Scientist: How does this 75-residue minibinder sit on its target, a DUF3263 domain-containing protein from Streptomyces?

The target is: MERMEETERTARTGQPVEAEPAESAEPTQPSPSPEPRGLGTRERAVLALERRGSAGPGAKEREIRERLGLAPVRYYQLLNALLDDPRALAHDPVTVNRLRRVREARRAER

The starting design is: SPEEAIREGVRALDEALDLGADLSIEMLQEFVDELQAAGASPEAILAALESDQMRQVRERNRDSFERVERRLRAQ

Co-folded model of the target and the binder:
Amino acid sequence: MERMEETERTARTGQPVEAEPAESAEPTQPSPSPEPRGLGTRERAVLALERRGSAGPGAKEREIRERLGLAPVRYYQLLNALLDDPRALAHDPVTVNRLRRVREARRAER
Amino acid sequence: SPEEAIREGVRALDEALDLGADLSIEMLQEFVDELQAAGASPEAILAALESDQMRQVRERNRDSFERVERRLRAQ
Repeated sequence: MERMEETERTARTGQPVEAEPAESAEPTQPSPSPEPRGLGTRERAVLALERRGSAGPGAKEREIRERLGLAPVRYYQLLNALLDDPRALAHDPVTVNRLRRVREARRAER
Repeated sequence: SPEEAIREGVRALDEALDLGADLSIEMLQEFVDELQAAGASPEAILAALESDQMRQVRERNRDSFERVERRLRAQ
């Protein structure tokens, strides 16, 4: 009579000792009628301008002022913030990644 | 305060250049106008434009700086 030793591995996990206590009370601000999880219209327009490009620096500044209603310094402040915003990366990864590389290279020169 | 306005304005110009902006005479004049509205003297603004902090910005945008600085000195 030949019998290989049979070993059953038994792993038992007890039930969790603690129930999940549910803490009520989450203060919630009322949302507007639309639910804006993504970028707003202004932010999308900024990224679209960067993706599309312009005929040159003067044309770009004119487009920023006339079509976006922004002073160019404000435009670049918004753009810089967008490059660190995960919603902007999700919306236009090509443009955001390109501009991150430009920013990194120029910061390294300073 | 005017000192704070200068510091914030210099940072904004640096951010624009980090993103590939060409600093036009119009953009630089807007910067100067905002500092004057915040109470900065022409002398303080000239010192900021000529500071070591602005050196690379100024070197890349020499024509714009010279024109705006000339306007400031004429005041």

Colleague: All structures and outcomes here are computed, and none has been checked by experiment. The binder's first helix lays Ala16 and Leu19 against target Tyr76, while its Asp14 and Asp18 pair with target arginines. Its second helix lies by target Glu61, Arg65 and Pro72, and its fourth reaches target Arg106, Glu109 and Arg110.

Scientist: With that as the parent sequence, what does Glu26 to Arg do in the binder's second helix?

Colleague: It is predicted to be helpful, and this design becomes the parent sequence. Glu26 sits near the like charge of target Glu61. Arg26 rests against target Arg65, also a like charge, so simple charge matching doesn't explain the gain. Added packing may contribute: binder Leu13 meets target Val73 and binder Asp18 meets target Arg107, although binder Leu17 loses a backbone hydrogen bond to target Arg106.

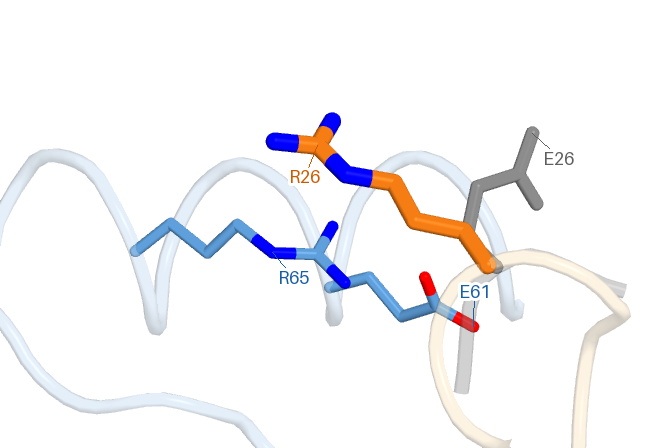
Glu26 to Arg beside target Glu61 and Arg65, with the old side chain gray, the new one orange and target residues blue. Here and below, any dashes link polar atoms that lie close in one sampled model; a bond that most other predictions lack is treated as absent in the text.

Scientist: What about Arg26 to Tyr?

Colleague: That is expected to hurt, so Arg26 stays. The tyrosine only grazes target Glu61 and Arg65, and the contact changes elsewhere are reversed. A long, flexible side chain may settle here more easily than a rigid ring.

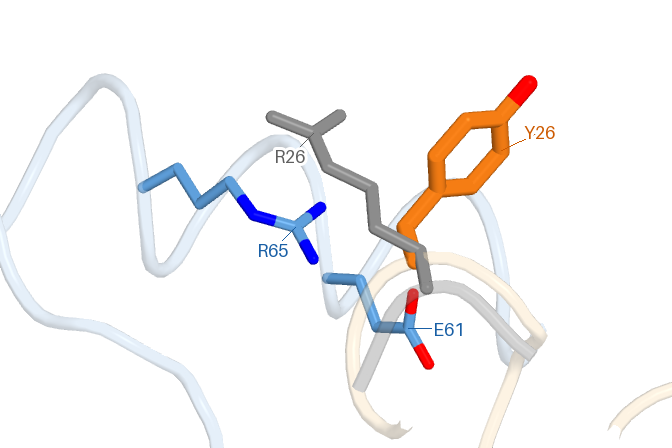
Arg26 to Tyr, with target Glu61 and Arg65.

Scientist: Suppose the binder takes Ala12 to Asn, Ser24 to His, Gln56 to Asp and Arg60 to Glu together.

Colleague: The set is predicted to be very harmful and is dropped. Asn12 adds a hydrogen bond to target Gln77, but His24 trades serine's hydrogen bond to target Glu61 for contact with Pro57. In the fourth helix, Asp56 loses hold of target Arg110, and Glu60 gives up the salt bridge to target Glu109 while hardly reaching Arg106. The losses plausibly outweigh the gains, though no single mutation can be blamed.

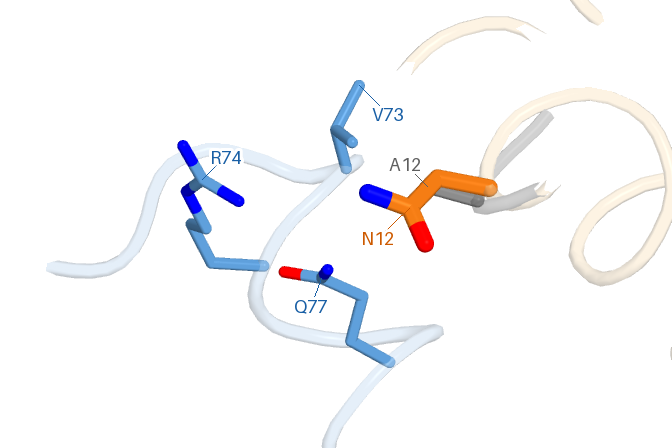
Ala12 to Asn, with target Val73, Arg74 and Gln77.

Scientist: How does the binder fare with Asp18 to Tyr and Arg26 to Gln?

Colleague: The pair is expected to reduce affinity sharply, so the parent sequence stands. Tyr18 lies against target Arg106 and Arg107 but cannot replace aspartate's salt bridges to Arg107 and Arg110. Gln26 still touches target Arg65, which makes the lost negative charge the likelier cause.

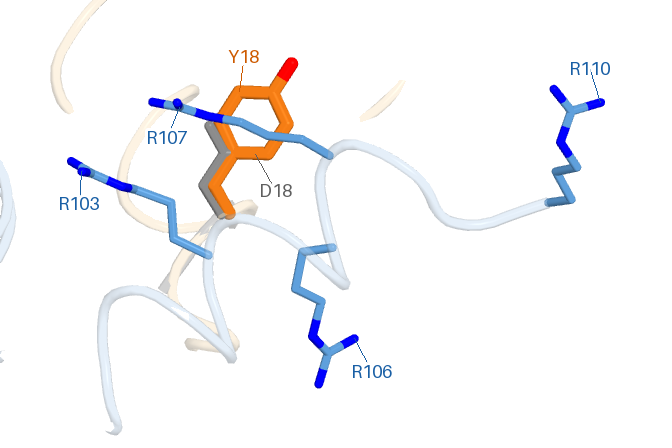
Asp18 to Tyr among target Arg103, Arg106, Arg107 and Arg110.

Scientist: And Leu17 to Asn in the first helix, with Arg60 to Glu in the fourth?

Colleague: Together they are expected to help, and both enter the parent sequence. Leu17 only brushes the target, whereas Asn17 hydrogen-bonds to target Arg106 through both backbone and side chain. Glu60 forms a salt bridge with that same arginine, replacing a like-charge approach at the cost of the bridge to target Glu109. Both mutations seem to suit Arg106, and their contributions can't be separated.

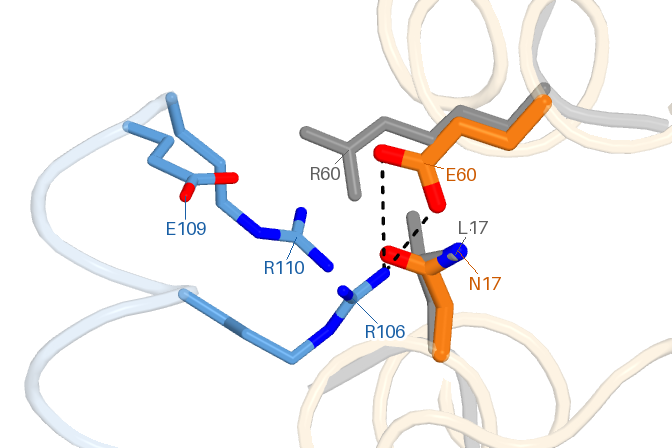
Leu17 to Asn and Arg60 to Glu, with target Arg106, Glu109 and Arg110.

Scientist: What if that acid is shortened, Glu60 to Asp?

Colleague: The mutation is predicted to be harmless, with no clear gain, so Glu60 stays. Either acid forms the salt bridge to target Arg106, suggesting that charge matters more than reach here.

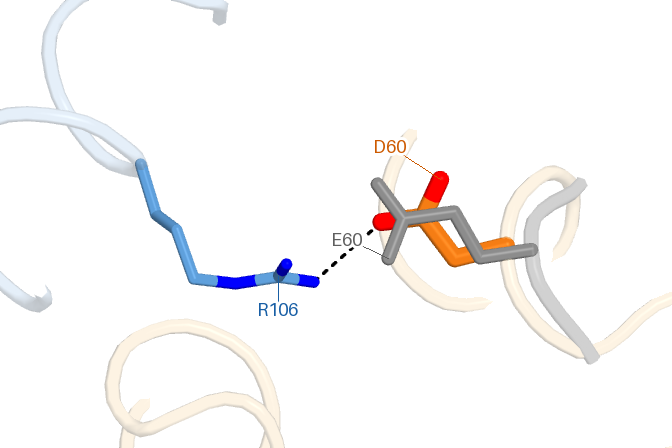
Glu60 to Asp beside target Arg106.

Scientist: What comes of Ala12 to Tyr and Asp18 to Tyr, both in the first helix?

Colleague: This design is expected to hurt binding badly and is set aside. Tyr12 touches target Gln77, as alanine does. Tyr18 again forfeits the salt bridges to target Arg107 and Arg110, and binder Asn17 loses a hydrogen bond to target Arg106. Two poor designs now share Tyr18, which points to a need for the acid, although neither isolates it.

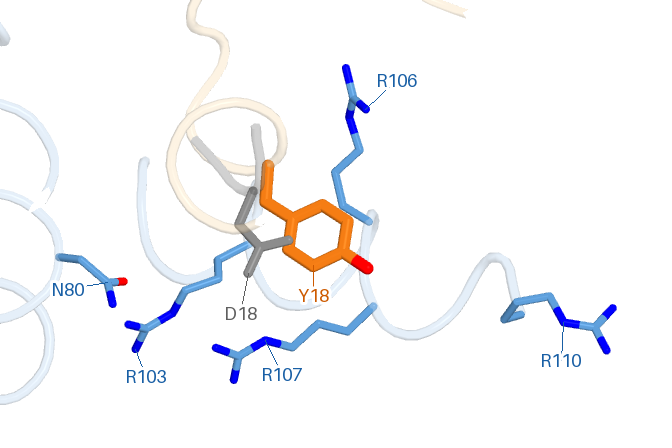
Asp18 to Tyr, with target Asn80, Arg103, Arg106, Arg107 and Arg110.

Scientist: How about Phe31 to Val in the second helix?

Colleague: Valine is expected to enhance affinity and is carried forward. Phenylalanine makes no lasting contact with the target, while Val31 nestles against target Val73. The smaller, branched side chain probably fits this nonpolar spot more readily.

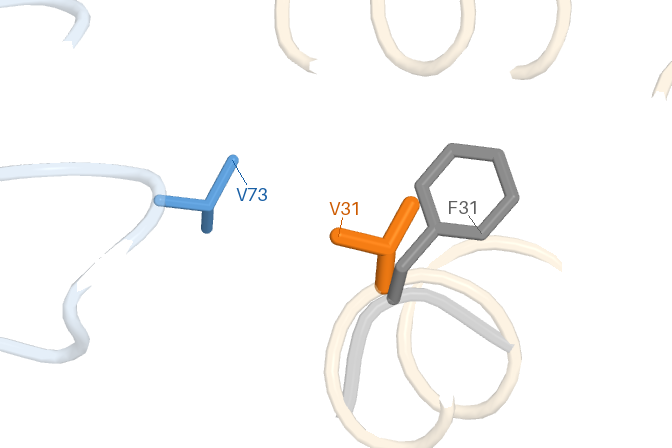
Phe31 to Val beside target Val73.

Scientist: And its neighbor, Glu30 to Leu?

Colleague: That is predicted to be strongly harmful, so Glu30 remains. Its salt bridge to target Arg65 disappears, and leucine offers only a glancing touch on target Pro72. Binder Arg26 also loses contact with Arg65, and binder Glu34 loses a salt bridge to target Arg74. Glu30 may therefore help position this whole stretch of helix.

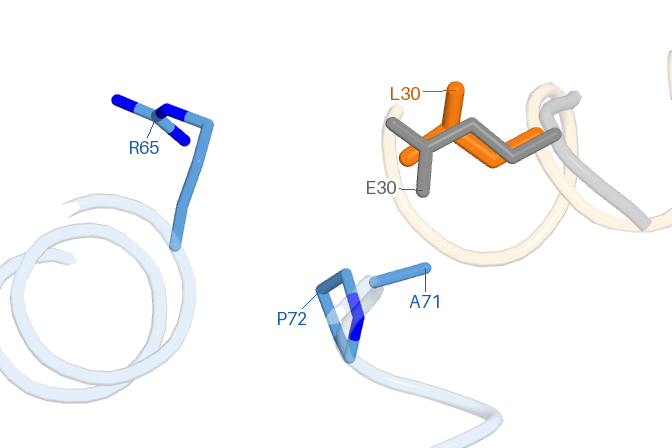
Glu30 to Leu, with target Arg65, Ala71 and Pro72.

Scientist: What does Gln56 to Gly do in the fourth helix?

Colleague: It is expected neither to help nor to hurt, and the parent sequence is unchanged. Glutamine leans on target Arg110 and glycine has no stable contact, so that interaction appears to contribute little.

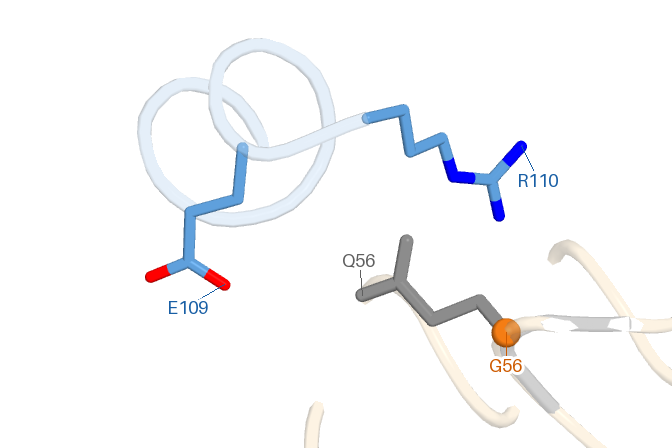
Gln56 to Gly, with target Glu109 and Arg110.

Scientist: What happens when the binder has Asp18 to Gln along with Val57 to Trp?

Colleague: Those mutations are expected to reduce affinity, and neither is kept. Gln18 touches and hydrogen-bonds to target Arg107, but a neutral amide cannot form aspartate's salt bridges. Val57 scarcely reaches target Arg110, and tryptophan finds no consistent partner. This again fits a preference for negative charge at position 18, though the bulky Trp57 may carry its own cost.

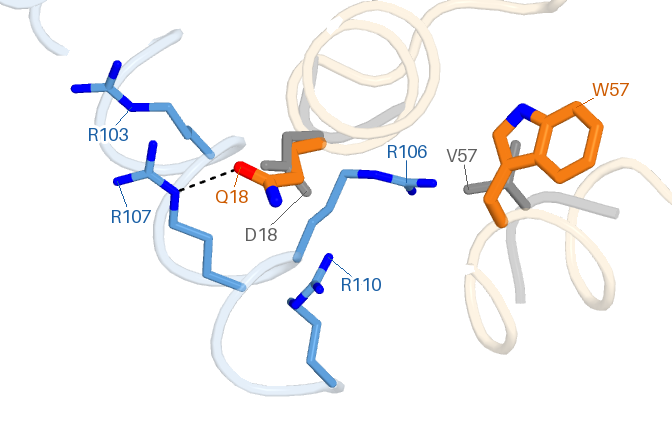
Asp18 to Gln and Val57 to Trp, with target Arg103, Arg106, Arg107 and Arg110.

Scientist: Consider Asp14 to Ile, Asp22 to His, Met27 to Phe and Glu60 to Asp in one binder design.

Colleague: The combination is predicted to be helpful, and all four join the parent sequence. Ile14 exchanges a salt bridge with target Arg110 for packing against it. In the loop, His22 keeps the contact with target Pro57, while Asp60 keeps the fourth helix's bridge to target Arg106. Phe27 covers the same patch as methionine, target Pro72, Val73 and Tyr76. Its ring may fill that surface better, but the partners are unchanged and don't reveal which mutation is responsible.

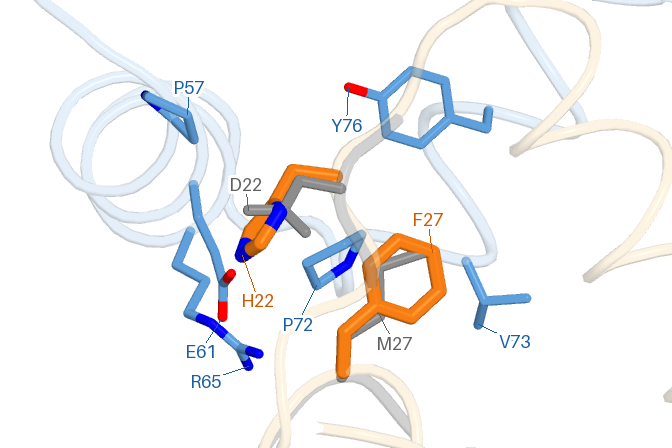
Met27 to Phe and Asp22 to His, with target Pro57, Glu61, Arg65, Pro72, Val73 and Tyr76.

Scientist: From there, what about His22 to Pro, Arg26 to Glu, Phe27 to Ser and Asp60 to Arg?

Colleague: That set is expected to hurt and isn't adopted. Pro22 still meets target Pro57, and Glu26 gains a salt bridge to target Arg65. Ser27 hydrogen-bonds to target Glu61 and Arg65 but leaves the nonpolar patch. Arg60 pairs with target Glu109 while putting positive charge back beside Arg106, and binder Gln56 slips off target Arg110. The new polar contacts apparently can't make up for the lost packing and the lost bridge to Arg106.

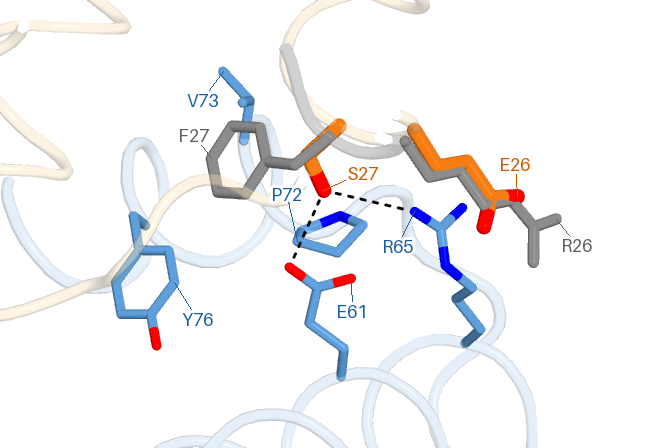
Phe27 to Ser and Arg26 to Glu, with target Glu61, Arg65, Pro72, Val73 and Tyr76.

Scientist: What does the binder's Ala12 to Asn do by itself?

Colleague: Alone it is predicted to be harmless but no better, so Ala12 stays. Asparagine keeps the contact with target Gln77, adds a hydrogen bond to it and reaches target Val73. The new bond may only repay the cost of taking the amide out of water. This also suggests that the earlier design containing Asn12 suffers mainly from its other mutations.

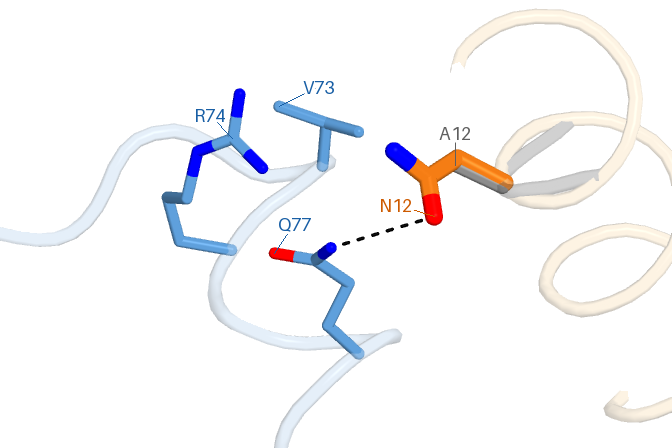
Ala12 to Asn near target Val73, Arg74 and Gln77.

Scientist: And Leu19 to Met in the same helix?

Colleague: Predicted affinity is about the same, and Leu19 is retained. Both side chains sit against target Tyr76, Leu79, Asn80 and Arg103, and methionine also reaches Leu83. The site seems to accept either hydrophobic residue without rewarding the extra reach.

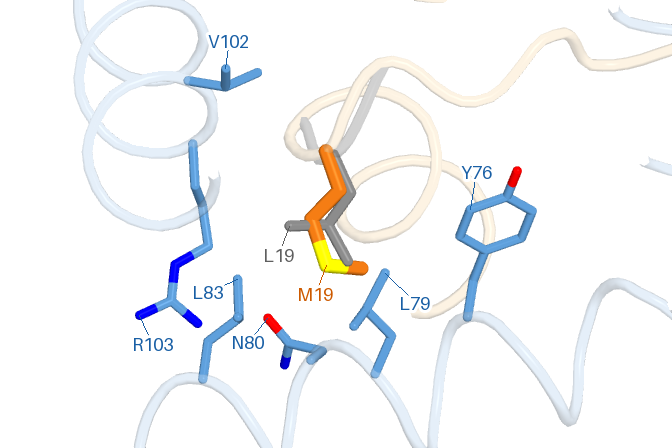
Leu19 to Met among target Tyr76, Leu79, Asn80, Leu83, Val102 and Arg103.

Scientist: How does Phe27 to Lys fare in the second helix?

Colleague: It is expected to reduce affinity greatly, so Phe27 stays. Lysine touches target Glu61 and Pro72 but loses Val73 and Tyr76, and it forms no salt bridge with the glutamate. As a lone mutation, it is good evidence that this position needs a nonpolar side chain covering that patch.

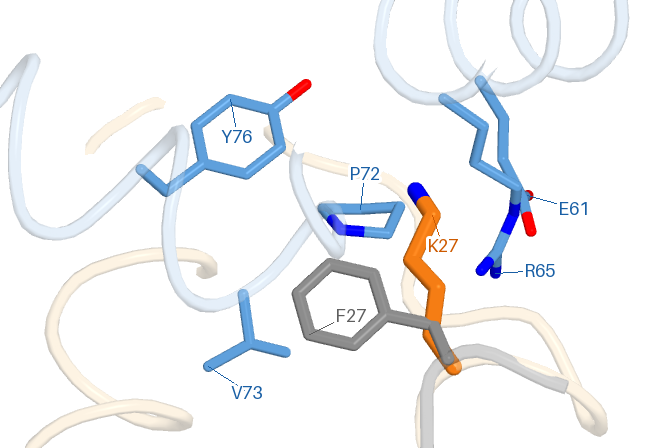
Phe27 to Lys, with target Glu61, Arg65, Pro72, Val73 and Tyr76.

Scientist: Which design comes out best overall?

Colleague: The one that differs from the start by Asp14 to Ile, Leu17 to Asn, Asp22 to His, Glu26 to Arg, Met27 to Phe, Phe31 to Val and Arg60 to Asp. Together these are expected to enhance affinity greatly, and the interface is predicted with confidence.

Its sequence is: SPEEAIREGVRALIEANDLGAHLSIRFLQEVVDELQAAGASPEAILAALESDQMRQVREDNRDSFERVERRLRAQ

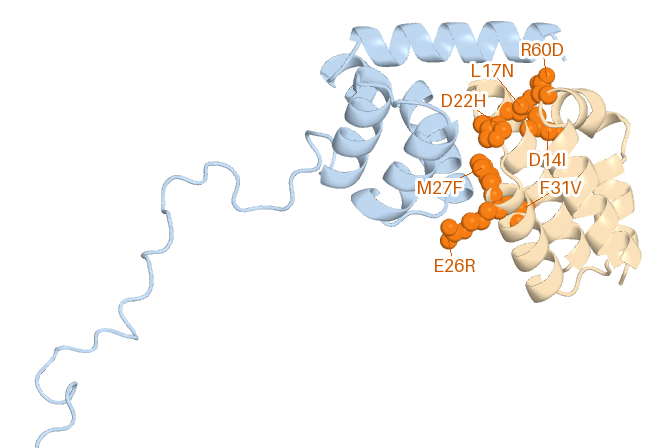
The whole final complex, with the target pale blue, the binder pale orange and side chains that differ from the start as orange spheres.

Scientist: So what does this target want from a binder?

Colleague: The predictions favor a nonpolar center flanked by acids. In the center, binder Phe27 covers target Pro72, Val73 and Tyr76, a compact Val31 adds contact with Val73, and leucine or methionine at binder position 19 lies against target Tyr76 and Leu79.

On one flank, binder Asp18 pairs with target Arg107 and Arg110, while binder Asn17 and either acid at position 60 engage target Arg106. On the other, binder Glu30 and Glu34 pair with target Arg65 and Arg74. Arginine is favored over glutamate or tyrosine at binder position 26, for reasons that charge alone doesn't explain, and positions 12 and 56 tolerate some change.

The predictions argue most directly against lysine at 27 and leucine at 30. Designs that remove the acid at 18 also fare poorly, though always alongside another mutation. Extra hydrogen bonds appear to be a poor trade for these salt bridges or for the central packing.